# Substitutions in a minibinder against a MoaD/ThiS family protein

The target is a MoaD/ThiS family protein from a Bacillota bacterium.

Target sequence: MKVKFFASIRDCAGVKEDTVAFSGTVGELLQFLSKRYGDSFRKAVLAGDQVSDRVIILVNGRNIVHLAGTDTVLGEEDEVSIFPVVAGG

Starting binder sequence: QSRRQRLFEEIMESIAETFEDADEDEIDLVLAAWVSLFLQKGFTYEEIKEEAKKYPELYEDLKDYLDELEQ

Here is the predicted structure of the unmutated complex.
């Protein structure tokens, strides 16, 4: 599946996008990506075991708030986009 | 002015950077993220359209996106 990173999330990941072999929930995806990109990424997207309220996550262009939230199920053909909420100045 | 207006301006500032960094084929994703965030915070479509007028470079795209959602 493809993951796209925007603005400060892109800075934390060090890439604009990544293709990963993953299936599971959005919450599981964020744990997986946090291990991949390191602690600065983890702190940007997670608050403990929960998705941070400082990011917006779209699955195929739809905010997970309108889906199942962190329990939204992802397959290998899905596209996830991650945006920061905090003002960059 | 209100706490709500300050929140709106803060959100607009944070998303403007994302818009500047996005490629043309990413603009729809950026608009989707903006609108979904404002709706999460309890803003109405009309509030979003009115405040977006302060950002004329973005207004037409945002208005068109919101009009499509209201159908």
């Amino acid at each position: 599946m493809k993951v796209k990173f925007f603005a400060s999330i892109r800075d934390c990941a060090g890439v604009k996008e990544d293709t990963v072999a993953f299936s599971g929930t959005v919450g599981e995806l964020l744990q997986f990506l946090s291990k991949r990109y390191g602690d600065s990424f983890r702190k940007a997207v997670l608050a403990g075991d929960q998705v941070s309220d400082r990011v917006i996550i779209l699955v195929n262009g739809r905010n997970i708030v309108h889906l199942a939230g962190t329990d939204t199920v992802l397959g290998e053909e899905d596209e996830v986009s991650i945006f920061p909420v905090v003002a960059g100045g | 002015q209100s706490r709500r207006q300050r929140l709106f301006e803060e959100i607009m500032e944070s998303i403007a950077e994302t818009f500047e960094d996005a490629d043309e084929d990413e603009i729809d994703l950026v608009l989707a993220a903006w609108v979904s965030l404002f709706l999460q915070k309890g803003f109405t479509y009309e509030e979003i359209k009115e405040e977006a007028k302060k950002y004329p470079e973005l207004y037409e795209d945002l208005k068109d996106y919101l009009d499509e959602l209201e159908q």

All structures and outcomes below are computed predictions that have not been checked by experiment.

## Helices 1 and 2 of the binder

The first design, Gln40Ala in helix 2, leaves predicted binding about the same. Gln40 only grazes target Asn63 and Val65, and alanine still brushes Val65. The backbone hydrogen bond from binder Asp21 to target Arg10 disappears at no evident cost. The starting sequence remains the working design, the reference for each new substitution.

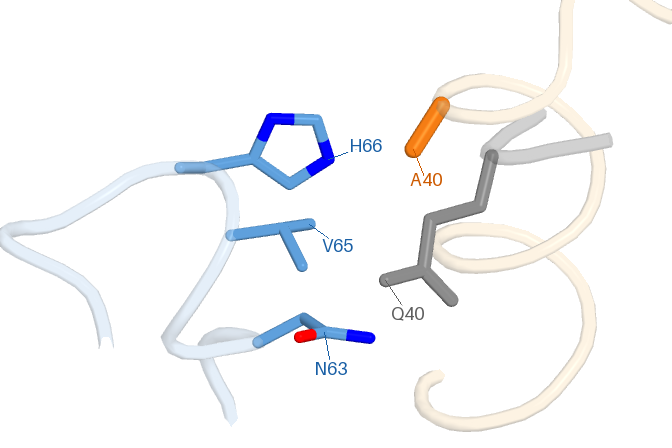
Gln40Ala near target Asn63, Val65 and His66, with the old side chain in gray, the new one in orange and target residues in blue. Dashes in these pictures mark polar contacts in a single prediction; the text goes by what most predictions agree on, which may be fewer bonds.

Ser14Glu, in helix 1, has essentially no predicted effect. Both side chains rest against target Val86, so the site appears to have room for a longer, charged residue.

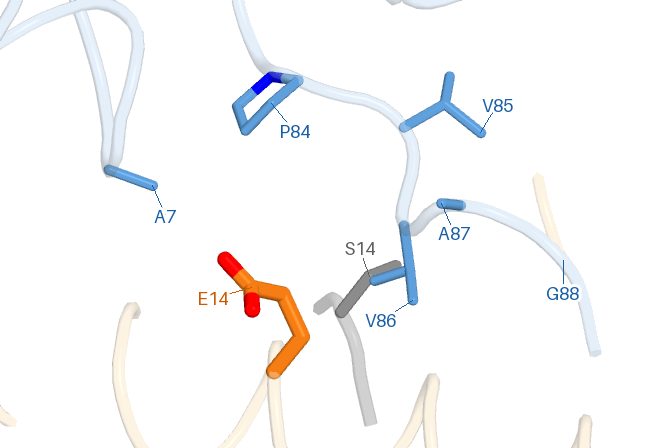
Ser14Glu beside target Ala7 and the stretch from Pro84 to Gly88.

Ala33Leu is disfavored by the calculation. In helix 2, Ala33 sits against target Ile56 and Phe83, and with leucine the model finds no reliable bound arrangement. Leucine suits this hydrophobic surface chemically but is probably too bulky.

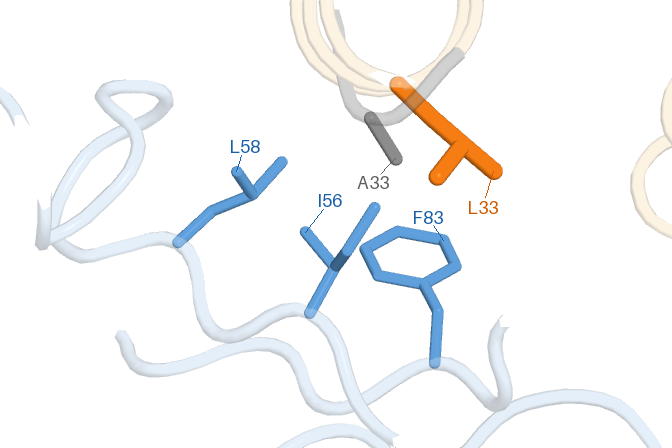
Ala33Leu facing target Ile56, Leu58 and Phe83.

With Glu17Pro in helix 1, predicted binding hardly changes. Neither residue contacts the target consistently, and although the Asp21 backbone bond to target Arg10 is lost again, the model tolerates a residue that usually disrupts helices.

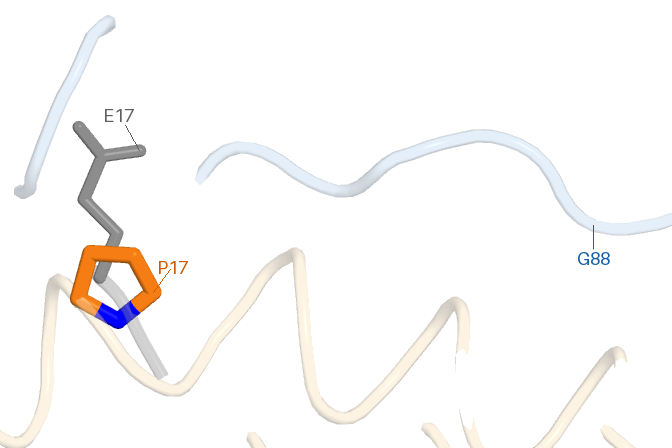
Glu17Pro near target Gly88.

Glu26Phe makes predicted binding much weaker. Glu26, in helix 2, lies against target Phe6 and forms a salt bridge with target Arg10. Phenylalanine adds bulk and cannot pair with the arginine, and the complex is no longer modelled with confidence.

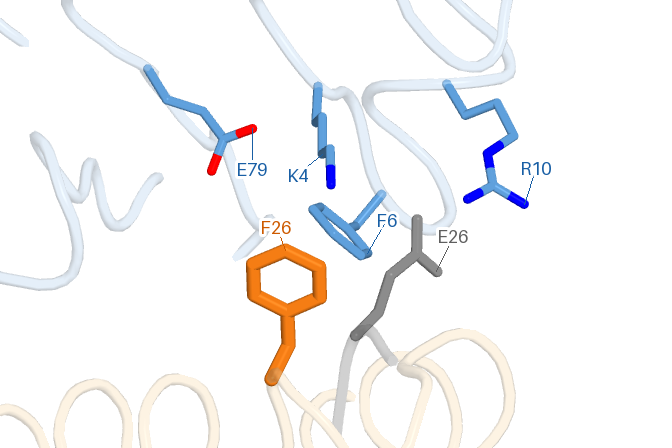
Glu26Phe among target Lys4, Phe6, Arg10 and Glu79.

The predicted effect of Glu26Tyr is strongly negative. The binder's placement is again uncertain, suggesting that a hydroxyl on the ring is no replacement for the carboxylate that pairs with target Arg10.

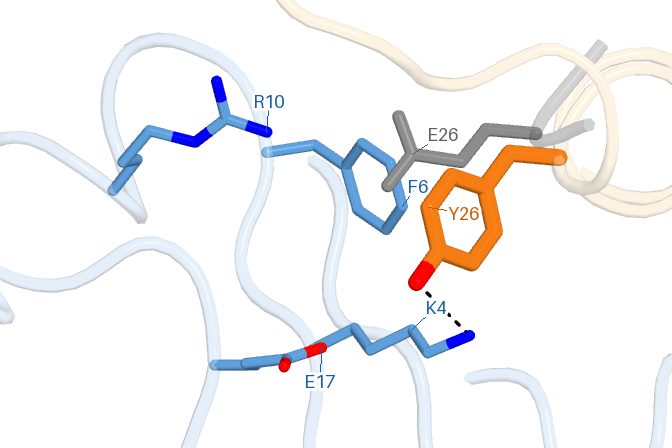
Glu26Tyr with target Lys4, Phe6, Arg10 and Glu17.

Ser36Met is expected to reduce affinity sharply. Ser36, in helix 2, hydrogen-bonds to target Asn63, whereas the methionine design has no dependable binding geometry. Loss of the hydroxyl, crowding by the longer side chain, or both could be responsible.

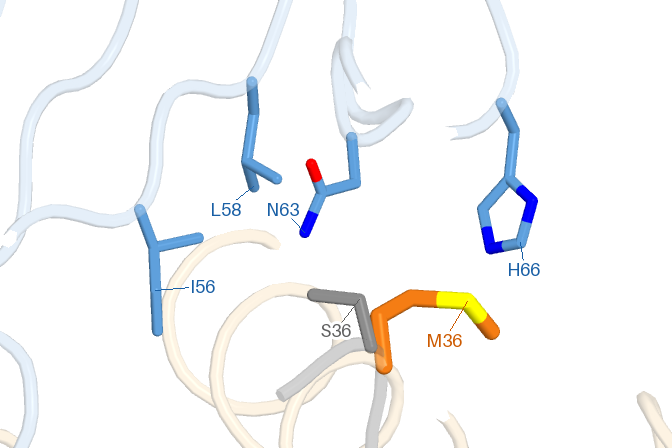
Ser36Met near target Ile56, Leu58, Asn63 and His66.

Ser14Ala is neutral in the calculation. Alanine keeps the contact with target Val86, so the serine hydroxyl seems dispensable in this setting. The Asp21 backbone bond to target Arg10 drops out once more.

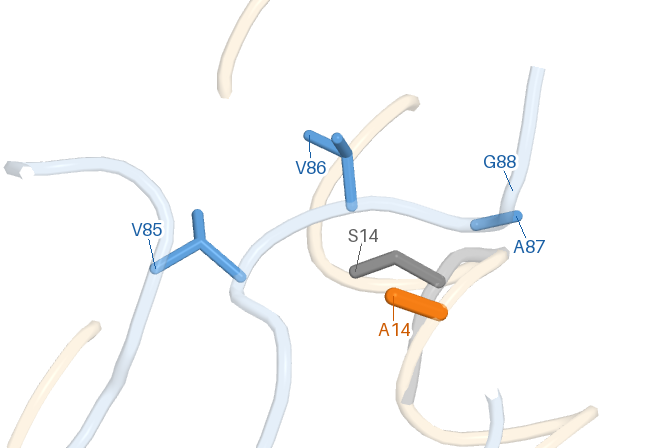
Ser14Ala alongside target Val85, Val86, Ala87 and Gly88.

For Val30Gln, predicted binding is far weaker. Val30, in helix 2, meets the ring of target Phe6, and with glutamine the model cannot place the binder reliably. A longer, polar side chain is probably a poor match for this close hydrophobic contact.

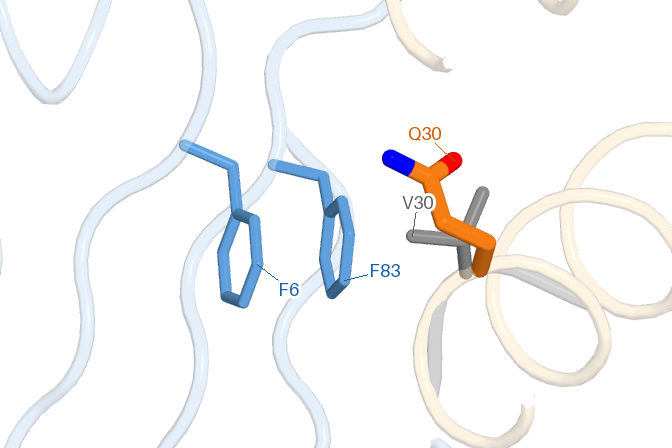
Val30Gln facing target Phe6 and Phe83.

Ala33Val is strongly disfavored by the calculation. Alanine's fit against target Ile56 and Phe83 gives way to an uncertain complex. Together with the leucine result, this suggests very little spare room. Valine may fare worse despite being smaller because it branches next to the backbone, which is awkward in a helix.

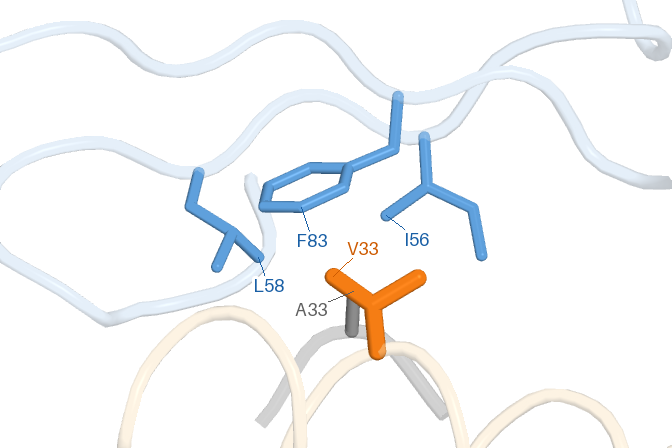
Ala33Val beside target Ile56, Leu58 and Phe83.

Leu37His, in helix 2, is expected to enhance affinity. Histidine touches the same target residues as leucine, Ile56 and Val85, but the surrounding contacts shift. Binder Ile11 now meets target Val85, while binder Ser14 and Trp34 gain hydrogen bonds to the target backbone at Ala87 and Pro84, respectively. Binder Ala33 loses touch with Ile56, and the Asp21 backbone bond to Arg10 goes. The flat, more polar ring may let the target's C-terminal segment settle closer to the binder. This becomes the working design.

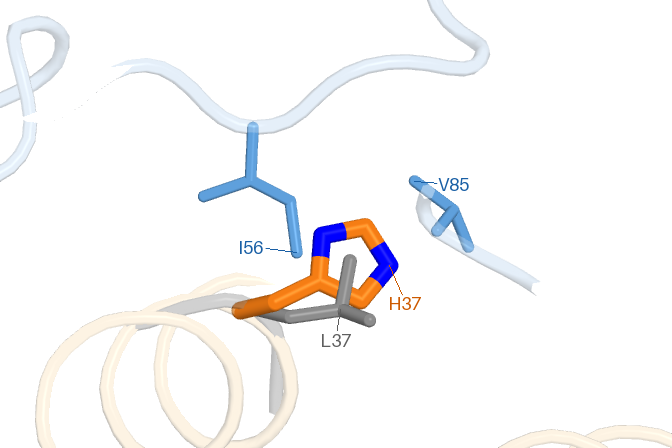
Leu37His against target Ile56 and Val85.

Added to Leu37His, Gln40Glu makes no appreciable difference to predicted binding. Both residues lie against target Val65, and the new charge finds no partner. The substitution is not kept.

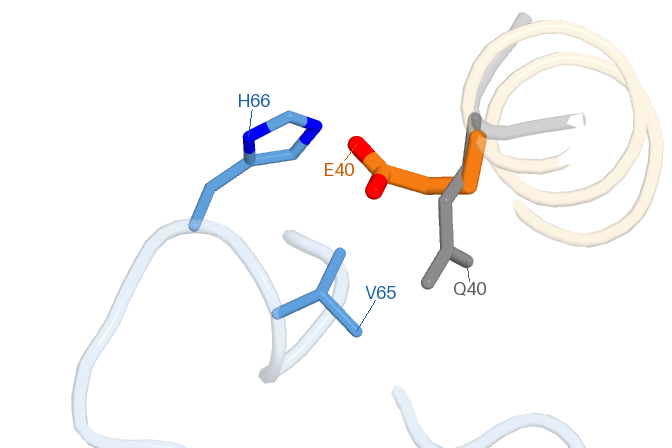
Gln40Glu near target Val65 and His66.

Glu26Gln has a large negative predicted effect. Glutamine preserves the contact with target Phe6 but loses the salt bridge to Arg10, and binder Trp34 loses its hydrogen bonds to the target backbone at Pro84 and Val85. Because glutamine is nearly the same size as glutamate, the missing charge is the likeliest explanation, and it fits both aromatic substitutions too.

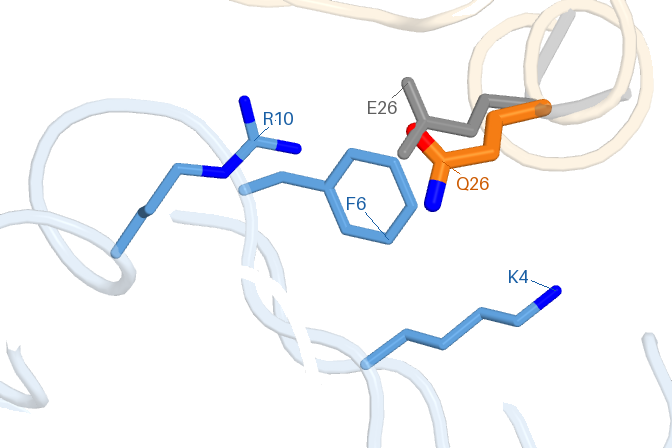
Glu26Gln with target Lys4, Phe6 and Arg10.

With Trp34Tyr in helix 2, predicted binding is much stronger. Tyrosine retains tryptophan's packing against target Ile56 and Phe83 and a hydrogen bond to the Pro84 backbone, but gives up the packing on Pro84 and the bond to Val85. In helix 1, binder Glu10 gains a salt bridge with target Arg54, a contact with Ala87 and a hydrogen bond to the Gly88 backbone. Meanwhile, binder Glu10 and Ser14 stop packing against target Val86, and binder Ile11 leaves Val85. The smaller ring may allow the target's tail to shift into a better position against helix 1. The working design is now Trp34Tyr/Leu37His.

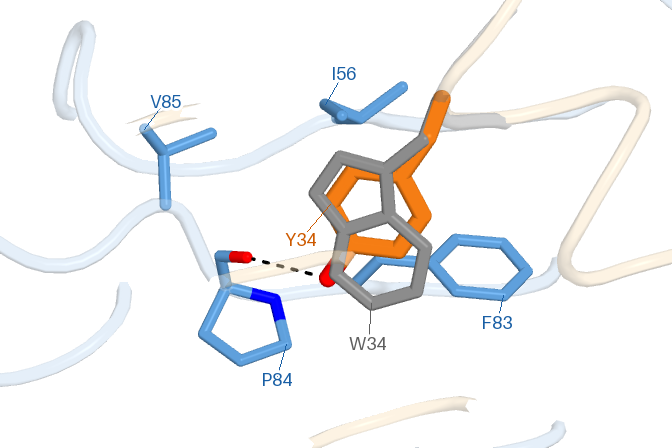
Trp34Tyr with target Ile56, Phe83, Pro84 and Val85.

## The target's C-terminal tail and the interface periphery

Glu50Arg, in binder helix 3, is expected to reduce affinity greatly. Neither residue has a persistent target contact, so direct interactions do not explain the result. Binder Glu10 loses its links to target Arg54, Ala87 and Gly88, and the earlier helix 1 packing against Val85 and Val86 returns. The charge reversal may act indirectly, through the binder's fold or overall electrostatics.

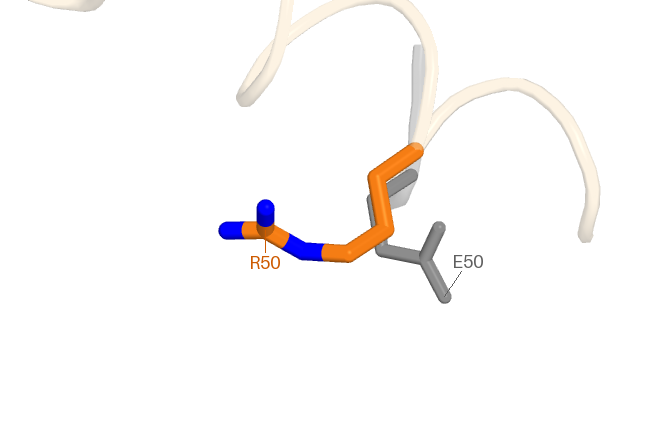
Glu50Arg, with no target residue near enough to be shown.

Ser14Ala, now made in the Trp34Tyr/Leu37His design, weakens predicted binding. Here the serine hydrogen-bonds to the backbone of target Val86, while alanine can only rest against that residue. Binder Glu10 also loses its links to Arg54, Ala87 and Gly88. Binder Glu17 picks up Ala87 and Gly88 and the Asp21 backbone bond to Arg10 returns, but these evidently do not compensate. The hydroxyl that was dispensable earlier seems to matter once it helps hold the tail.

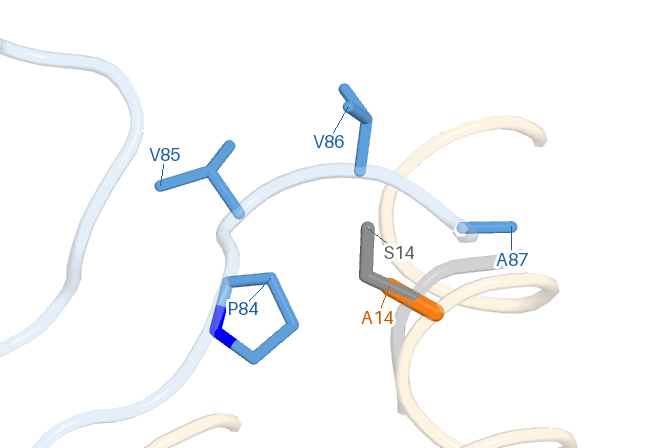
Ser14Ala beside target Pro84, Val85, Val86 and Ala87.

The calculation disfavors Ala32Arg in helix 2. Arginine makes fuller contact with target Gly61, which alanine only skims, and binder Ile11 and Ser14 gain contacts along target Val85 to Ala87. However, binder Glu10 again lets go of Arg54, Ala87 and Gly88, a loss that may outweigh the added packing.

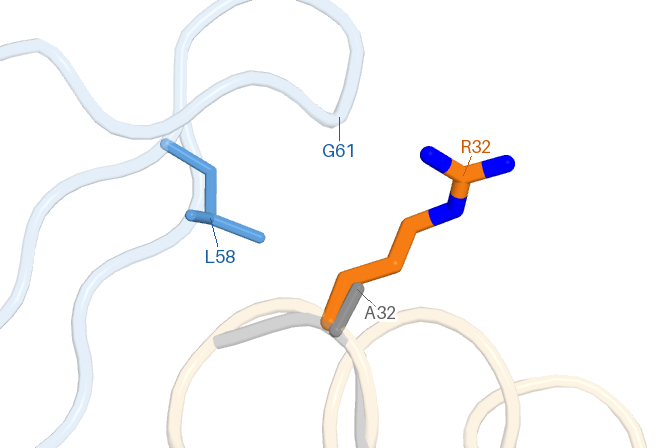
Ala32Arg near target Leu58 and Gly61.

Asp64Ala, in binder helix 4, leaves expected affinity essentially unchanged. Neither residue engages the target steadily, and no contacts change elsewhere. It is not carried forward.

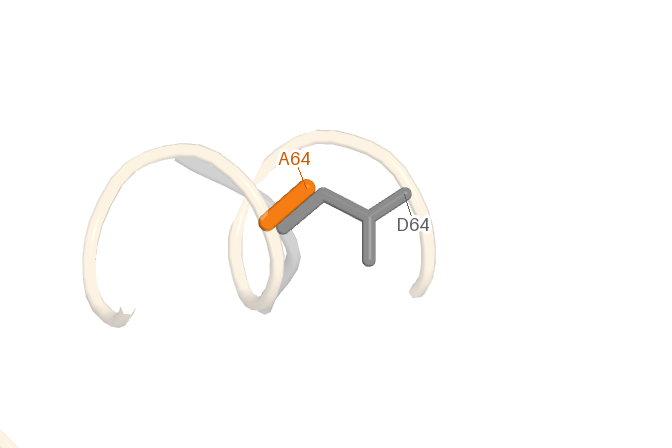
Asp64Ala, with no target residue within drawing range.

The predicted effect of Glu17Phe is negligible. Glutamate only brushes target Val86, whereas phenylalanine lies against target Ala7. That small hydrophobic contact apparently adds little, and the working design stays as it is.

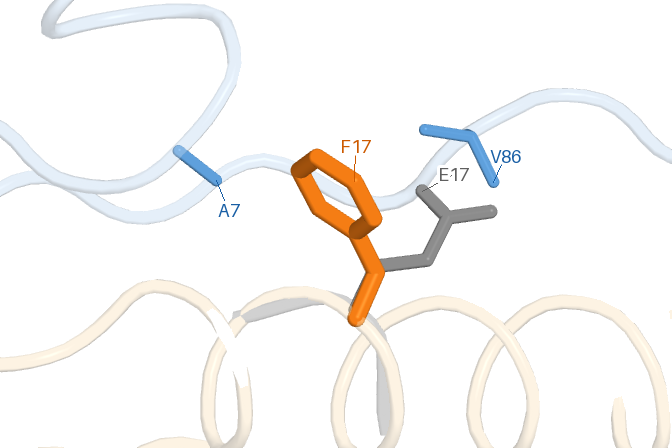
Glu17Phe with target Ala7 and Val86.

## The final interface

The best design overall is Trp34Tyr/Leu37His. Its predicted binding is much stronger than that of the starting binder, and its interface is modelled with confidence.

Final binder sequence: QSRRQRLFEEIMESIAETFEDADEDEIDLVLAAYVSHFLQKGFTYEEIKEEAKKYPELYEDLKDYLDELEQ

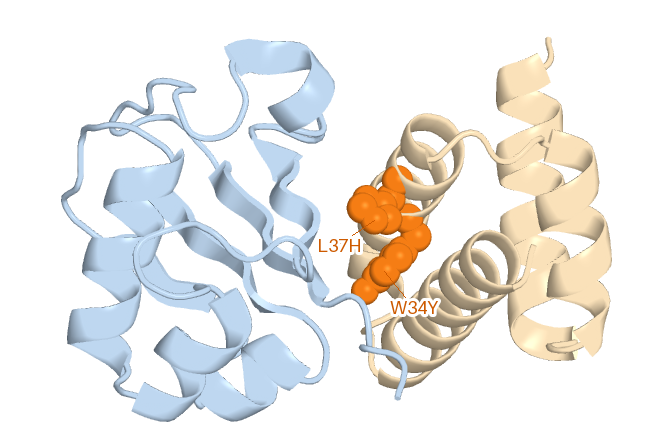
The final complex, with the target in pale blue, the binder in pale orange and the substituted side chains Tyr34 and His37 as orange spheres.

The predictions favor a binder whose helix 2 fits closely over the hydrophobic surface of target Phe6, Ile56, Leu58 and Phe83. Binder Leu29, Val30 and Ala33 cover much of it, with a compact nonpolar residue preferred at 30 and a very small one at 33. Tyrosine is favored over tryptophan at 34, where it combines aromatic packing with a hydrogen bond to the target backbone, and histidine is favored over leucine at 37.

Around this core, the calculations favor specific polar partners: a negative charge at binder position 26 for target Arg10, a small hydrogen-bonding residue at 36 for Asn63, and serine at 14 for the Val86 backbone. Binder Glu10, reaching target Arg54 and Gly88, also appears valuable, although it is never substituted directly. Binder Asp21 and Asp23 add salt bridges to target Arg10 and Lys16. Binder positions 17, 40 and 64 tolerate the substitutions tried.

The changes to avoid, according to the predictions, are added bulk at binder positions 33 and 36, a long polar residue at 30, loss of the charge at 26, removal of the Ser14 hydroxyl once it bonds to the tail, and arginine at 32 or 50.